Client: A tryptophan stands out in this site, on a helical surface rich in lysine and arginine. The target is a DUF309 domain-containing protein from a Marinimicrobia bacterium, and the binder is a 92-residue minibinder.

Target sequence: MKISLTKGSQKSDPFLFMLESVNEFEYFDKGIRYFNANQYKQAHKEWEILWKLIGNHPRRNGLKVFLQLTGIYQNIQLEKWDAVRYGIRIAGLRLCENITMIKALVEVASIERFLSVYVEKKISLKAFDELQIQRKWGRVHKDLGTK

Starting binder: KTKAEKALDKISLGVADHFEDRNPEFFKNPENSPEFQELLKLLNELEDVAGDKSKKAKKEAKKILRKKRKAIKKIDPELAKKLEKLFDDYLD

Here is the predicted structure of the unmutated complex.
Amino acid sequence: MKISLTKGSQKSDPFLFMLESVNEFEYFDKGIRYFNANQYKQAHKEWEILWKLIGNHPRRNGLKVFLQLTGIYQNIQLEKWDAVRYGIRIAGLRLCENITMIKALVEVASIERFLSVYVEKKISLKAFDELQIQRKWGRVHKDLGTK
Amino acid sequence: KTKAEKALDKISLGVADHFEDRNPEFFKNPENSPEFQELLKLLNELEDVAGDKSKKAKKEAKKILRKKRKAIKKIDPELAKKLEKLFDDYLD
Repeated sequence: MKISLTKGSQKSDPFLFMLESVNEFEYFDKGIRYFNANQYKQAHKEWEILWKLIGNHPRRNGLKVFLQLTGIYQNIQLEKWDAVRYGIRIAGLRLCENITMIKALVEVASIERFLSVYVEKKISLKAFDELQIQRKWGRVHKDLGTK
Repeated sequence: KTKAEKALDKISLGVADHFEDRNPEFFKNPENSPEFQELLKLLNELEDVAGDKSKKAKKEAKKILRKKRKAIKKIDPELAKKLEKLFDDYLD
């Protein structure tokens, strides 16, 4: 009888981590600082660098949520409501699909609330809460200098 | 979620992945793609009826999805190929 536990199929379903290196954490955190300062274009730029550092890998799918959040806010500022509606829907689906990776890095409740509560009607009222991304700190996150 | 809502979710993600994976600038400027803007209109049209469980709404959702499949195939054949199973699973 062949041992059918291939390293790729059975043991390769570990907890997938969005960020793996000090440089990746640095760009992620810098993007958060820009985002929380309402500098959505600059946040997007930092997360594009992170996008390229990760490369074409499933762990990059978590980053799509953050890039989409910058796009949502930029399109709110431009009053492009069809793009905002699209972005909210996609970000919500992506958060759901990647919740484990994202929950390890940030508090998700406020992000979930933002994506779940804002409908087209409420968005057009311009009484729009500014989302703040709240970083979680753990051993990996605290050790940004570790290589 | 209705069957139509699930199909909308999967198709919407497939469309998004296709454009995003080619260029991360898409996240901030999706409207720079006339092809995407046409697809966005069709996604919004489906969203309006996808949650309705009536037989009329189910028929309308299938009509919209056939229109979307046709439009995607014309606009972006590579995307249409990526989504072919999703359309087949819902429409068949």

Consultant: That is the target's Trp51, which meets Pro24 and Phe27 of the binder's second helix. The first and third helices present acidic side chains to the target's Lys64, Arg85, Arg89 and Arg94. All structures and binding outcomes here are computed, not measured.

Client: With the starting binder as the working design, what do Leu8 to Tyr, Phe36 to His and Glu47 to Phe do together?

Consultant: Predicted binding is weaker. Phe47 rests against the target's Arg89 but cannot form glutamate's salt bridges to Arg85 and Arg89. His36 loses the target's Tyr86, and Tyr8 finds no lasting partner. No single mutation can be blamed.

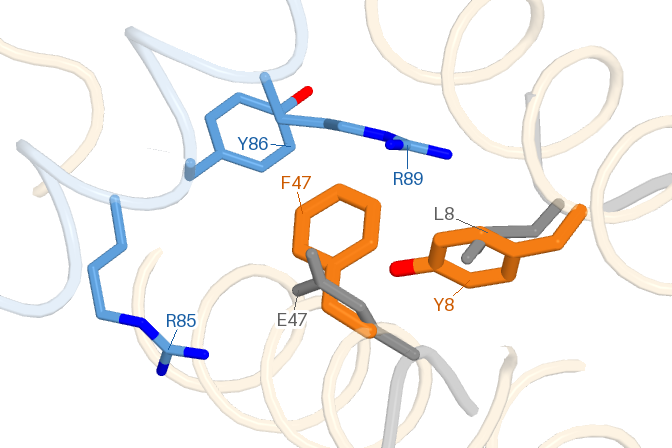
Glu47 to Phe and Leu8 to Tyr near the target's Arg85, Tyr86 and Arg89, with old side chains gray, new ones orange and target residues blue. Only one of the repeated predictions is pictured each time, with dashes for its possible hydrogen bonds; the description keeps to bonds found in a majority of the models.

Client: And Glu20 to Arg, Glu25 to Arg and Leu40 to Asp?

Consultant: Predicted affinity decreases sharply, and the binder has no reliable placement. Plausibly, Arg20 is repelled by the target's Lys64 and Arg94, which paired with glutamate, while Asp40 brings like charge toward the target's Asp82.

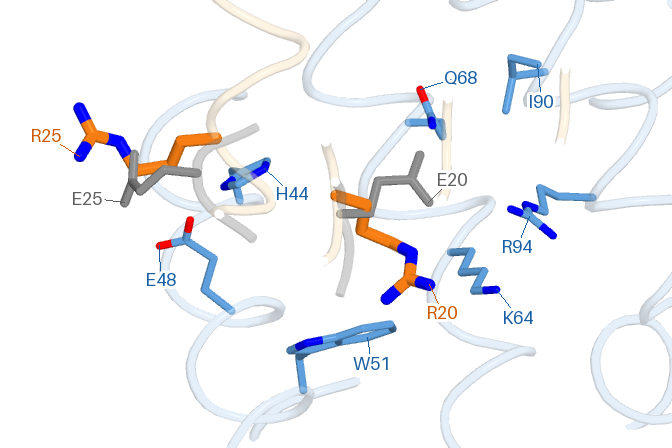
Glu20 to Arg and Glu25 to Arg, with the target's Glu48, Lys64 and Arg94.

Client: What about Phe27 to Leu alone?

Consultant: It is predicted to be harmful. In the second helix, the aromatic ring spans the target's Trp51, Lys64, Leu67 and Gln68, whereas leucine here reaches only Leu67. The broad ring probably fills this patch better.

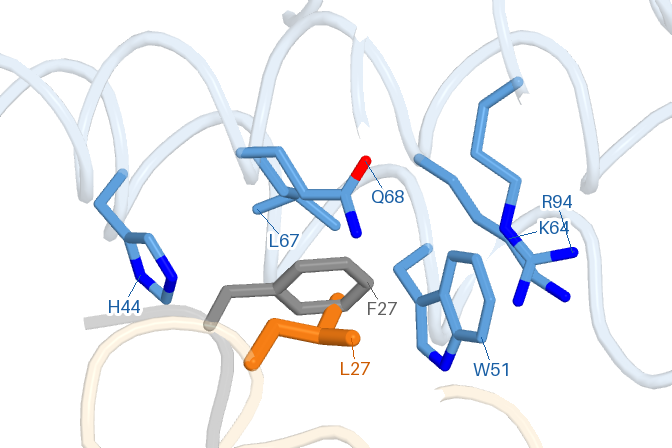
Phe27 to Leu amid the target's Trp51, Lys64, Leu67 and Gln68.

Client: How does Pro24 to Asn fare?

Consultant: It is predicted to be harmless. Proline's contacts with the target's Glu48 and Trp51 disappear, as does its backbone hydrogen bond to His44. New hydrogen bonds elsewhere, to the target's Tyr86 and Asp82, may compensate.

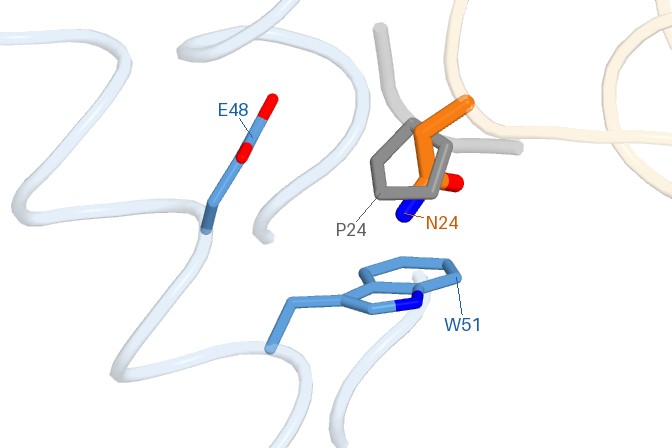
Pro24 to Asn beside the target's Glu48 and Trp51.

Client: In the third helix, Asn44 to Met?

Consultant: Predicted affinity is essentially unchanged. Methionine keeps the contact with the target's Arg85 and also reaches Asp82, but a nonpolar chain may gain little between charged residues.

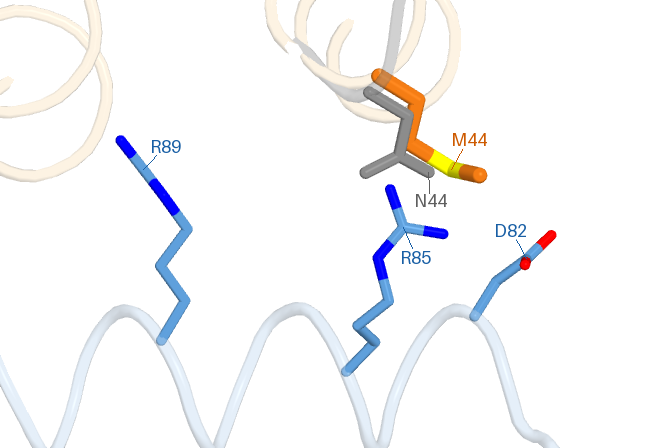
Asn44 to Met near the target's Asp82 and Arg85.

Client: Suppose a design combines Ala16 to Phe, Phe27 to Met and Lys28 to Thr.

Consultant: It underperforms badly in silico. Met27 keeps the target's Leu67 and Gln68 but loses Trp51 and Lys64. Phe16 adds the target's Tyr86 to its Ile90 contact, and Thr28 retains His44 and Gln74. Losing the ring at 27 probably contributes, though the mutations are not separated.

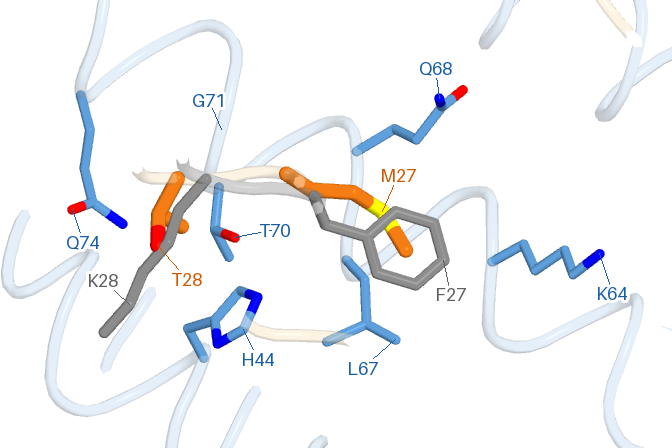
Phe27 to Met and Lys28 to Thr, with the target's His44, Leu67, Gln68 and Gln74.

Client: What comes of Leu8 to Tyr, Asp21 to Glu and Glu31 to Arg?

Consultant: Predicted binding is much weaker. In the binder's loop, Arg31 replaces a salt bridge to the target's Lys80 with like charge, and Glu21 loses the bridge to the target's Lys64. Tyr8 hydrogen-bonds to the target's Arg89, apparently too little to offset these losses.

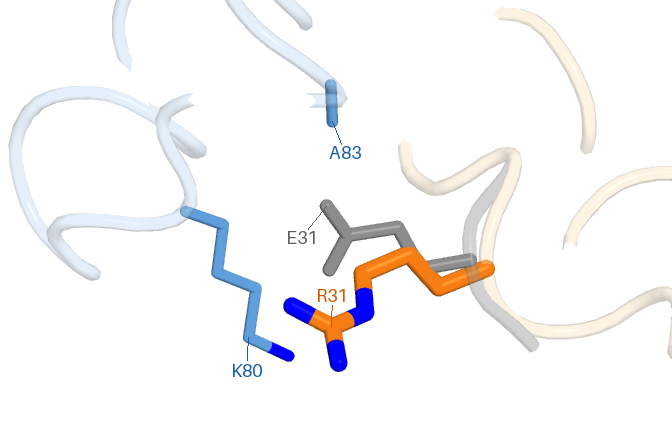
Glu31 to Arg beside the target's Lys80 and Ala83.

Client: And Leu8 to Trp, Asp17 to Ser and Phe27 to Val?

Consultant: Predicted affinity decreases. Trp8 lies against the target's Arg89, and Ser17 turns salt bridges to the target's Lys64 and Arg94 into hydrogen bonds. The small Val27 misses the target's Trp51 and Lys64, again casting suspicion on removing the ring.

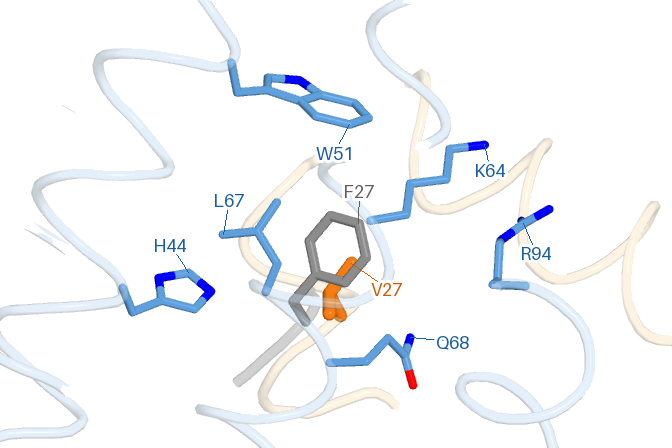
Phe27 to Val near the target's Trp51, Lys64, Leu67 and Gln68.

Client: What if Asp17 to Ser comes with Phe36 to Tyr and Glu47 to Ser?

Consultant: That combination is predicted to be harmless. Ser17 still hydrogen-bonds to the target's Lys64 and Arg94, Tyr36 keeps the target's Tyr86, and Ser47 lets go of the target. Neither acidic charge looks essential.

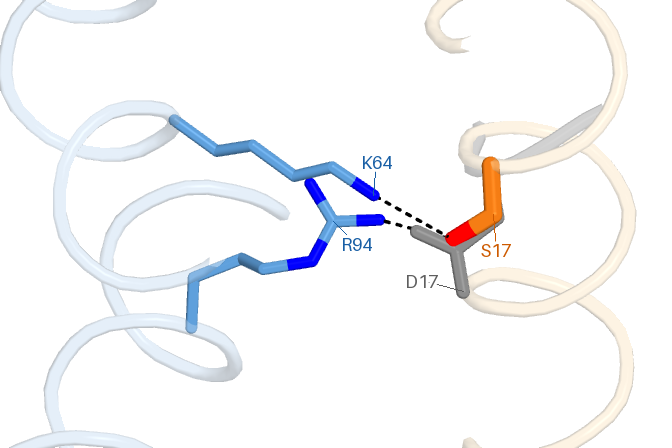
Asp17 to Ser facing the target's Lys64 and Arg94.

Client: How about Glu20 to Ala by itself?

Consultant: Predicted binding is weaker. Alanine only grazes the target's Trp51, and the salt bridges from this first-helix position to the target's Lys64 and Arg94 are gone. A long acidic side chain seems to matter here.

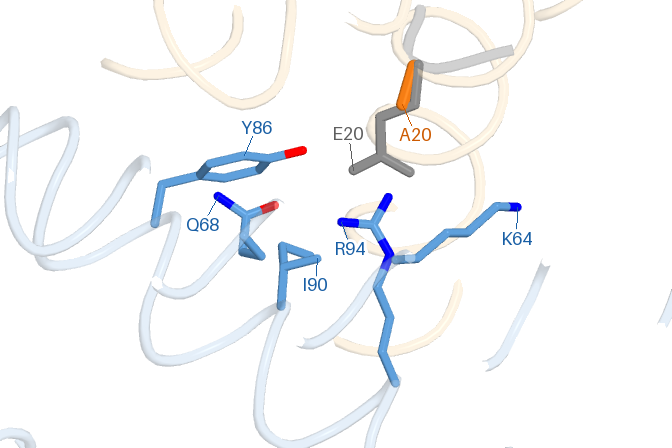
Glu20 to Ala, with the target's Lys64, Gln68 and Arg94.

Client: Take Ser12 to Leu, Glu25 to Arg and Phe27 to Leu.

Consultant: The design underperforms in silico. Leu12 trades a hydrogen bond to the target's Arg89 for simple contact. Arg25 removes the like charge near the target's Glu48 but forms no bridge. Leu27 keeps phenylalanine's partners this time, yet the binder's Asp17 and Asp21 both release the target's Lys64, which may contribute.

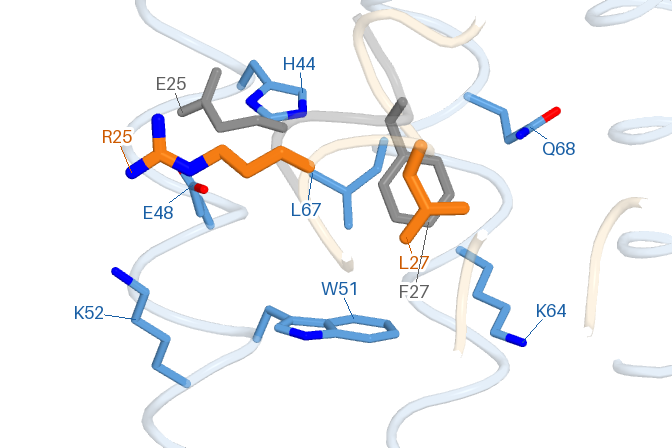
Phe27 to Leu and Glu25 to Arg near the target's Glu48, Trp51 and Lys64.

Client: What does Glu47 to Val do alone?

Consultant: Predicted affinity holds about level. Valine touches the target's Arg89 and gives up the bridges to it and Arg85. Those pairs seem dispensable, perhaps because the binder's Asp48 still engages Arg85.

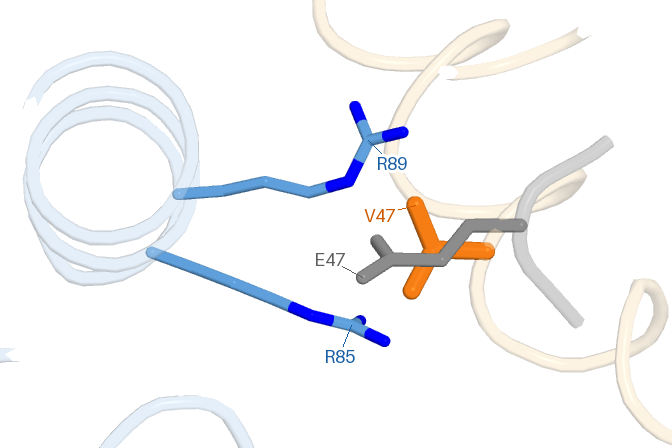
Glu47 to Val beside the target's Arg85 and Arg89.

Client: And Pro24 to Asn, Phe36 to Tyr and Asn44 to Met together?

Consultant: They are predicted to be harmful, although each appeared in a neutral design. Asn24 only brushes the target's Glu48, and Tyr36 loses the target's Tyr86, which Met44 now touches. The binder's Asp21 also releases the target's Lys64. Small losses may accumulate.

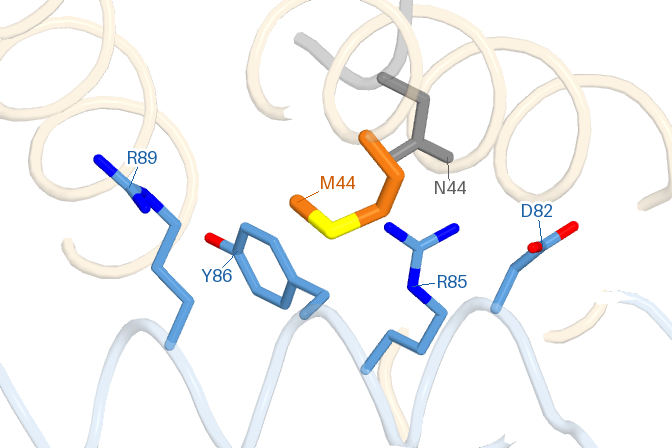
Asn44 to Met, with the target's Asp82, Arg85 and Tyr86.

Client: What about Ser12 to Thr, Leu13 to Ile and Glu20 to Ser?

Consultant: Predicted affinity decreases. Thr12 moves from the target's Arg89 to Leu93, and Ile13 keeps Leu93 while exchanging Arg94 for Ile90. Ser20 forms no salt bridge, as with alanine, making it a likely contributor.

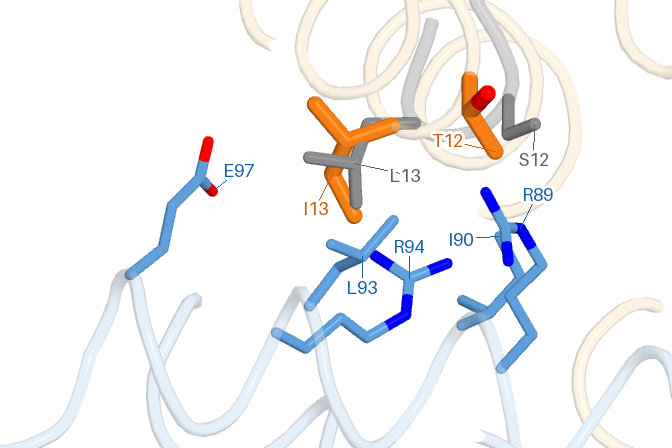
Leu13 to Ile and Ser12 to Thr near the target's Arg89, Ile90, Leu93 and Arg94.

Client: How do Pro24 to Trp, Phe26 to Val and Asn44 to His fare?

Consultant: Predicted binding stays about the same. Trp24 spreads over the target's Trp51 and its neighbours, but the binder's Phe27 loses Trp51, so one ring may merely replace another. Val26 drops a faint contact with the target's Tyr86, and the binder's His44 hydrogen-bonds to the backbone of the target's Asp82.

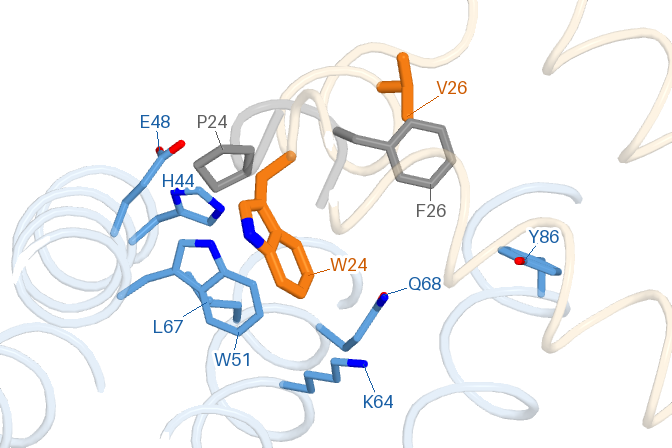
Pro24 to Trp and Phe26 to Val, with the target's His44, Trp51, Leu67 and Tyr86.

Client: And Glu20 to Pro?

Consultant: It underperforms in silico. Proline cannot pair with the target's Lys64 or Arg94, and the neighbouring binder Asp21 loses Lys64 too. Proline may also strain the helix, but the missing acid is what all replacements here share.

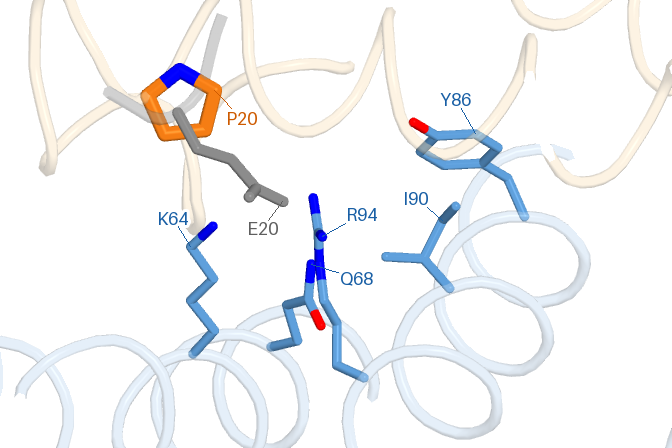
Glu20 to Pro near the target's Lys64 and Arg94.

Client: What happens with Lys28 to Val, Glu45 to Gln and Ile64 to Leu?

Consultant: The design outperforms in silico and becomes the working design, the first to replace the starting binder. Val28 keeps the target's His44 and Gln74, adds Gly71, and makes a backbone hydrogen bond to Asn75. A compact side chain may settle closer beside glycine, although the similarly sized threonine made neither addition. Gln45 and Leu64 have no lasting target contact, but indirect effects are possible, so valine cannot take sole credit.

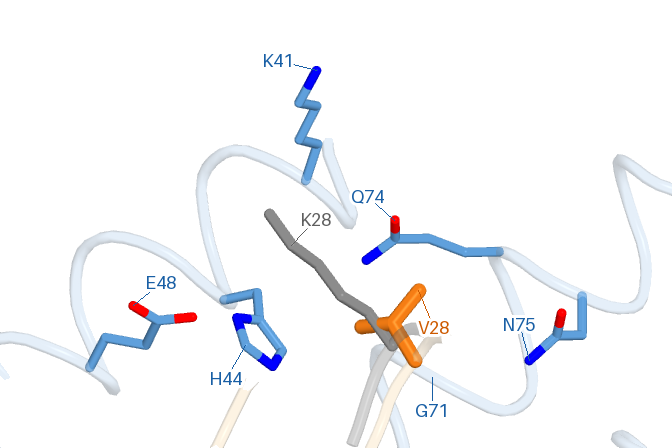
Lys28 to Val, with the target's His44, Gly71, Gln74 and Asn75.

Client: On that background, what about the binder's Lys68 to Ile?

Consultant: Predicted binding is stronger, and the mutation is kept. Neither side chain at this fourth-helix position holds the target, so direct contacts do not explain it. Elsewhere, the binder's Asn44 gains hydrogen bonds to the target's Asp82 and Arg85, while Glu20 releases the target's Lys64 and Phe36 leaves Tyr86. The helices may shift subtly.

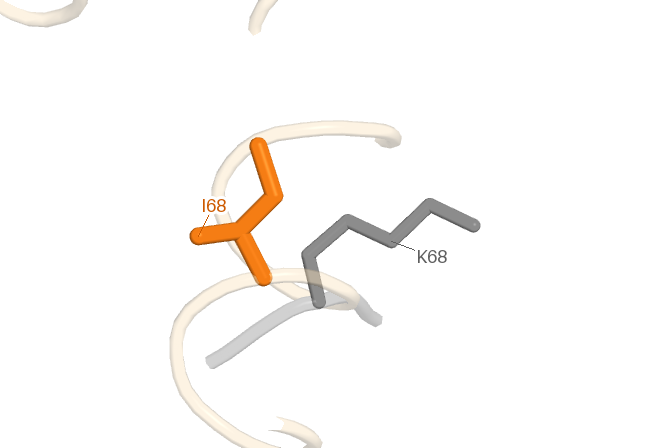
Lys68 to Ile, with the old binder laid onto the new pose and no target residue near enough to draw.

Client: Which design is best overall?

Consultant: This one, carrying Lys28 to Val, Glu45 to Gln, Ile64 to Leu and Lys68 to Ile. Its predicted binding is far stronger than the starting binder's, and its interface is modelled with confidence.

Final binder: KTKAEKALDKISLGVADHFEDRNPEFFVNPENSPEFQELLKLLNQLEDVAGDKSKKAKKEAKKLLRKIRKAIKKIDPELAKKLEKLFDDYLD

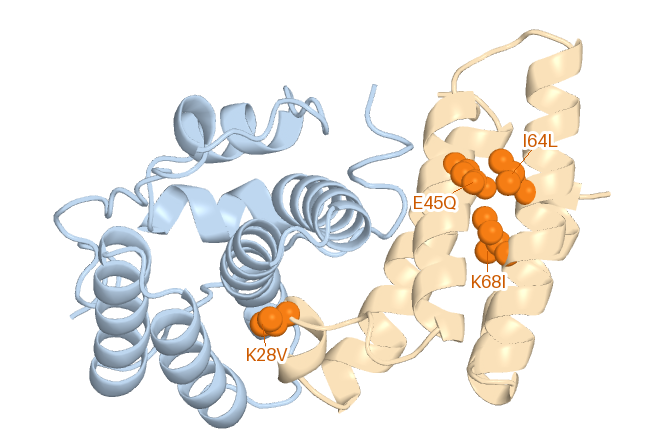
The final complex, with the target pale blue, the binder pale orange and side chains differing from the start as orange spheres.

Client: So what does this target want from a binder?

Consultant: The predictions favor phenylalanine at binder position 27, covering the target's Trp51, Lys64, Leu67 and Gln68, and glutamate at 20, paired with the target's Arg94. Every design replacing either has weaker predicted binding.

Around them, the best design uses the acidic Asp17, Asp21 and Asp48 against the target's positive charges, and the nonpolar Leu13, Ala16 and Leu40 against its Leu93, Ile90 and Tyr86, respectively. Compact Val28 sits by the target's Gly71, and polar Asn44 bonds to the target's Asp82. Isoleucine at 68 is predicted to be helpful from outside the interface.

Positions 24, 44 and 47 each tolerate a substitution, though tolerated mutations can cost predicted affinity when combined. The predictions argue against smaller, nonaromatic residues at 27, against removing the acid at 20 and, on evidence from combined mutations, against arginine at 20 or 31, where it would face the target's own positive charge.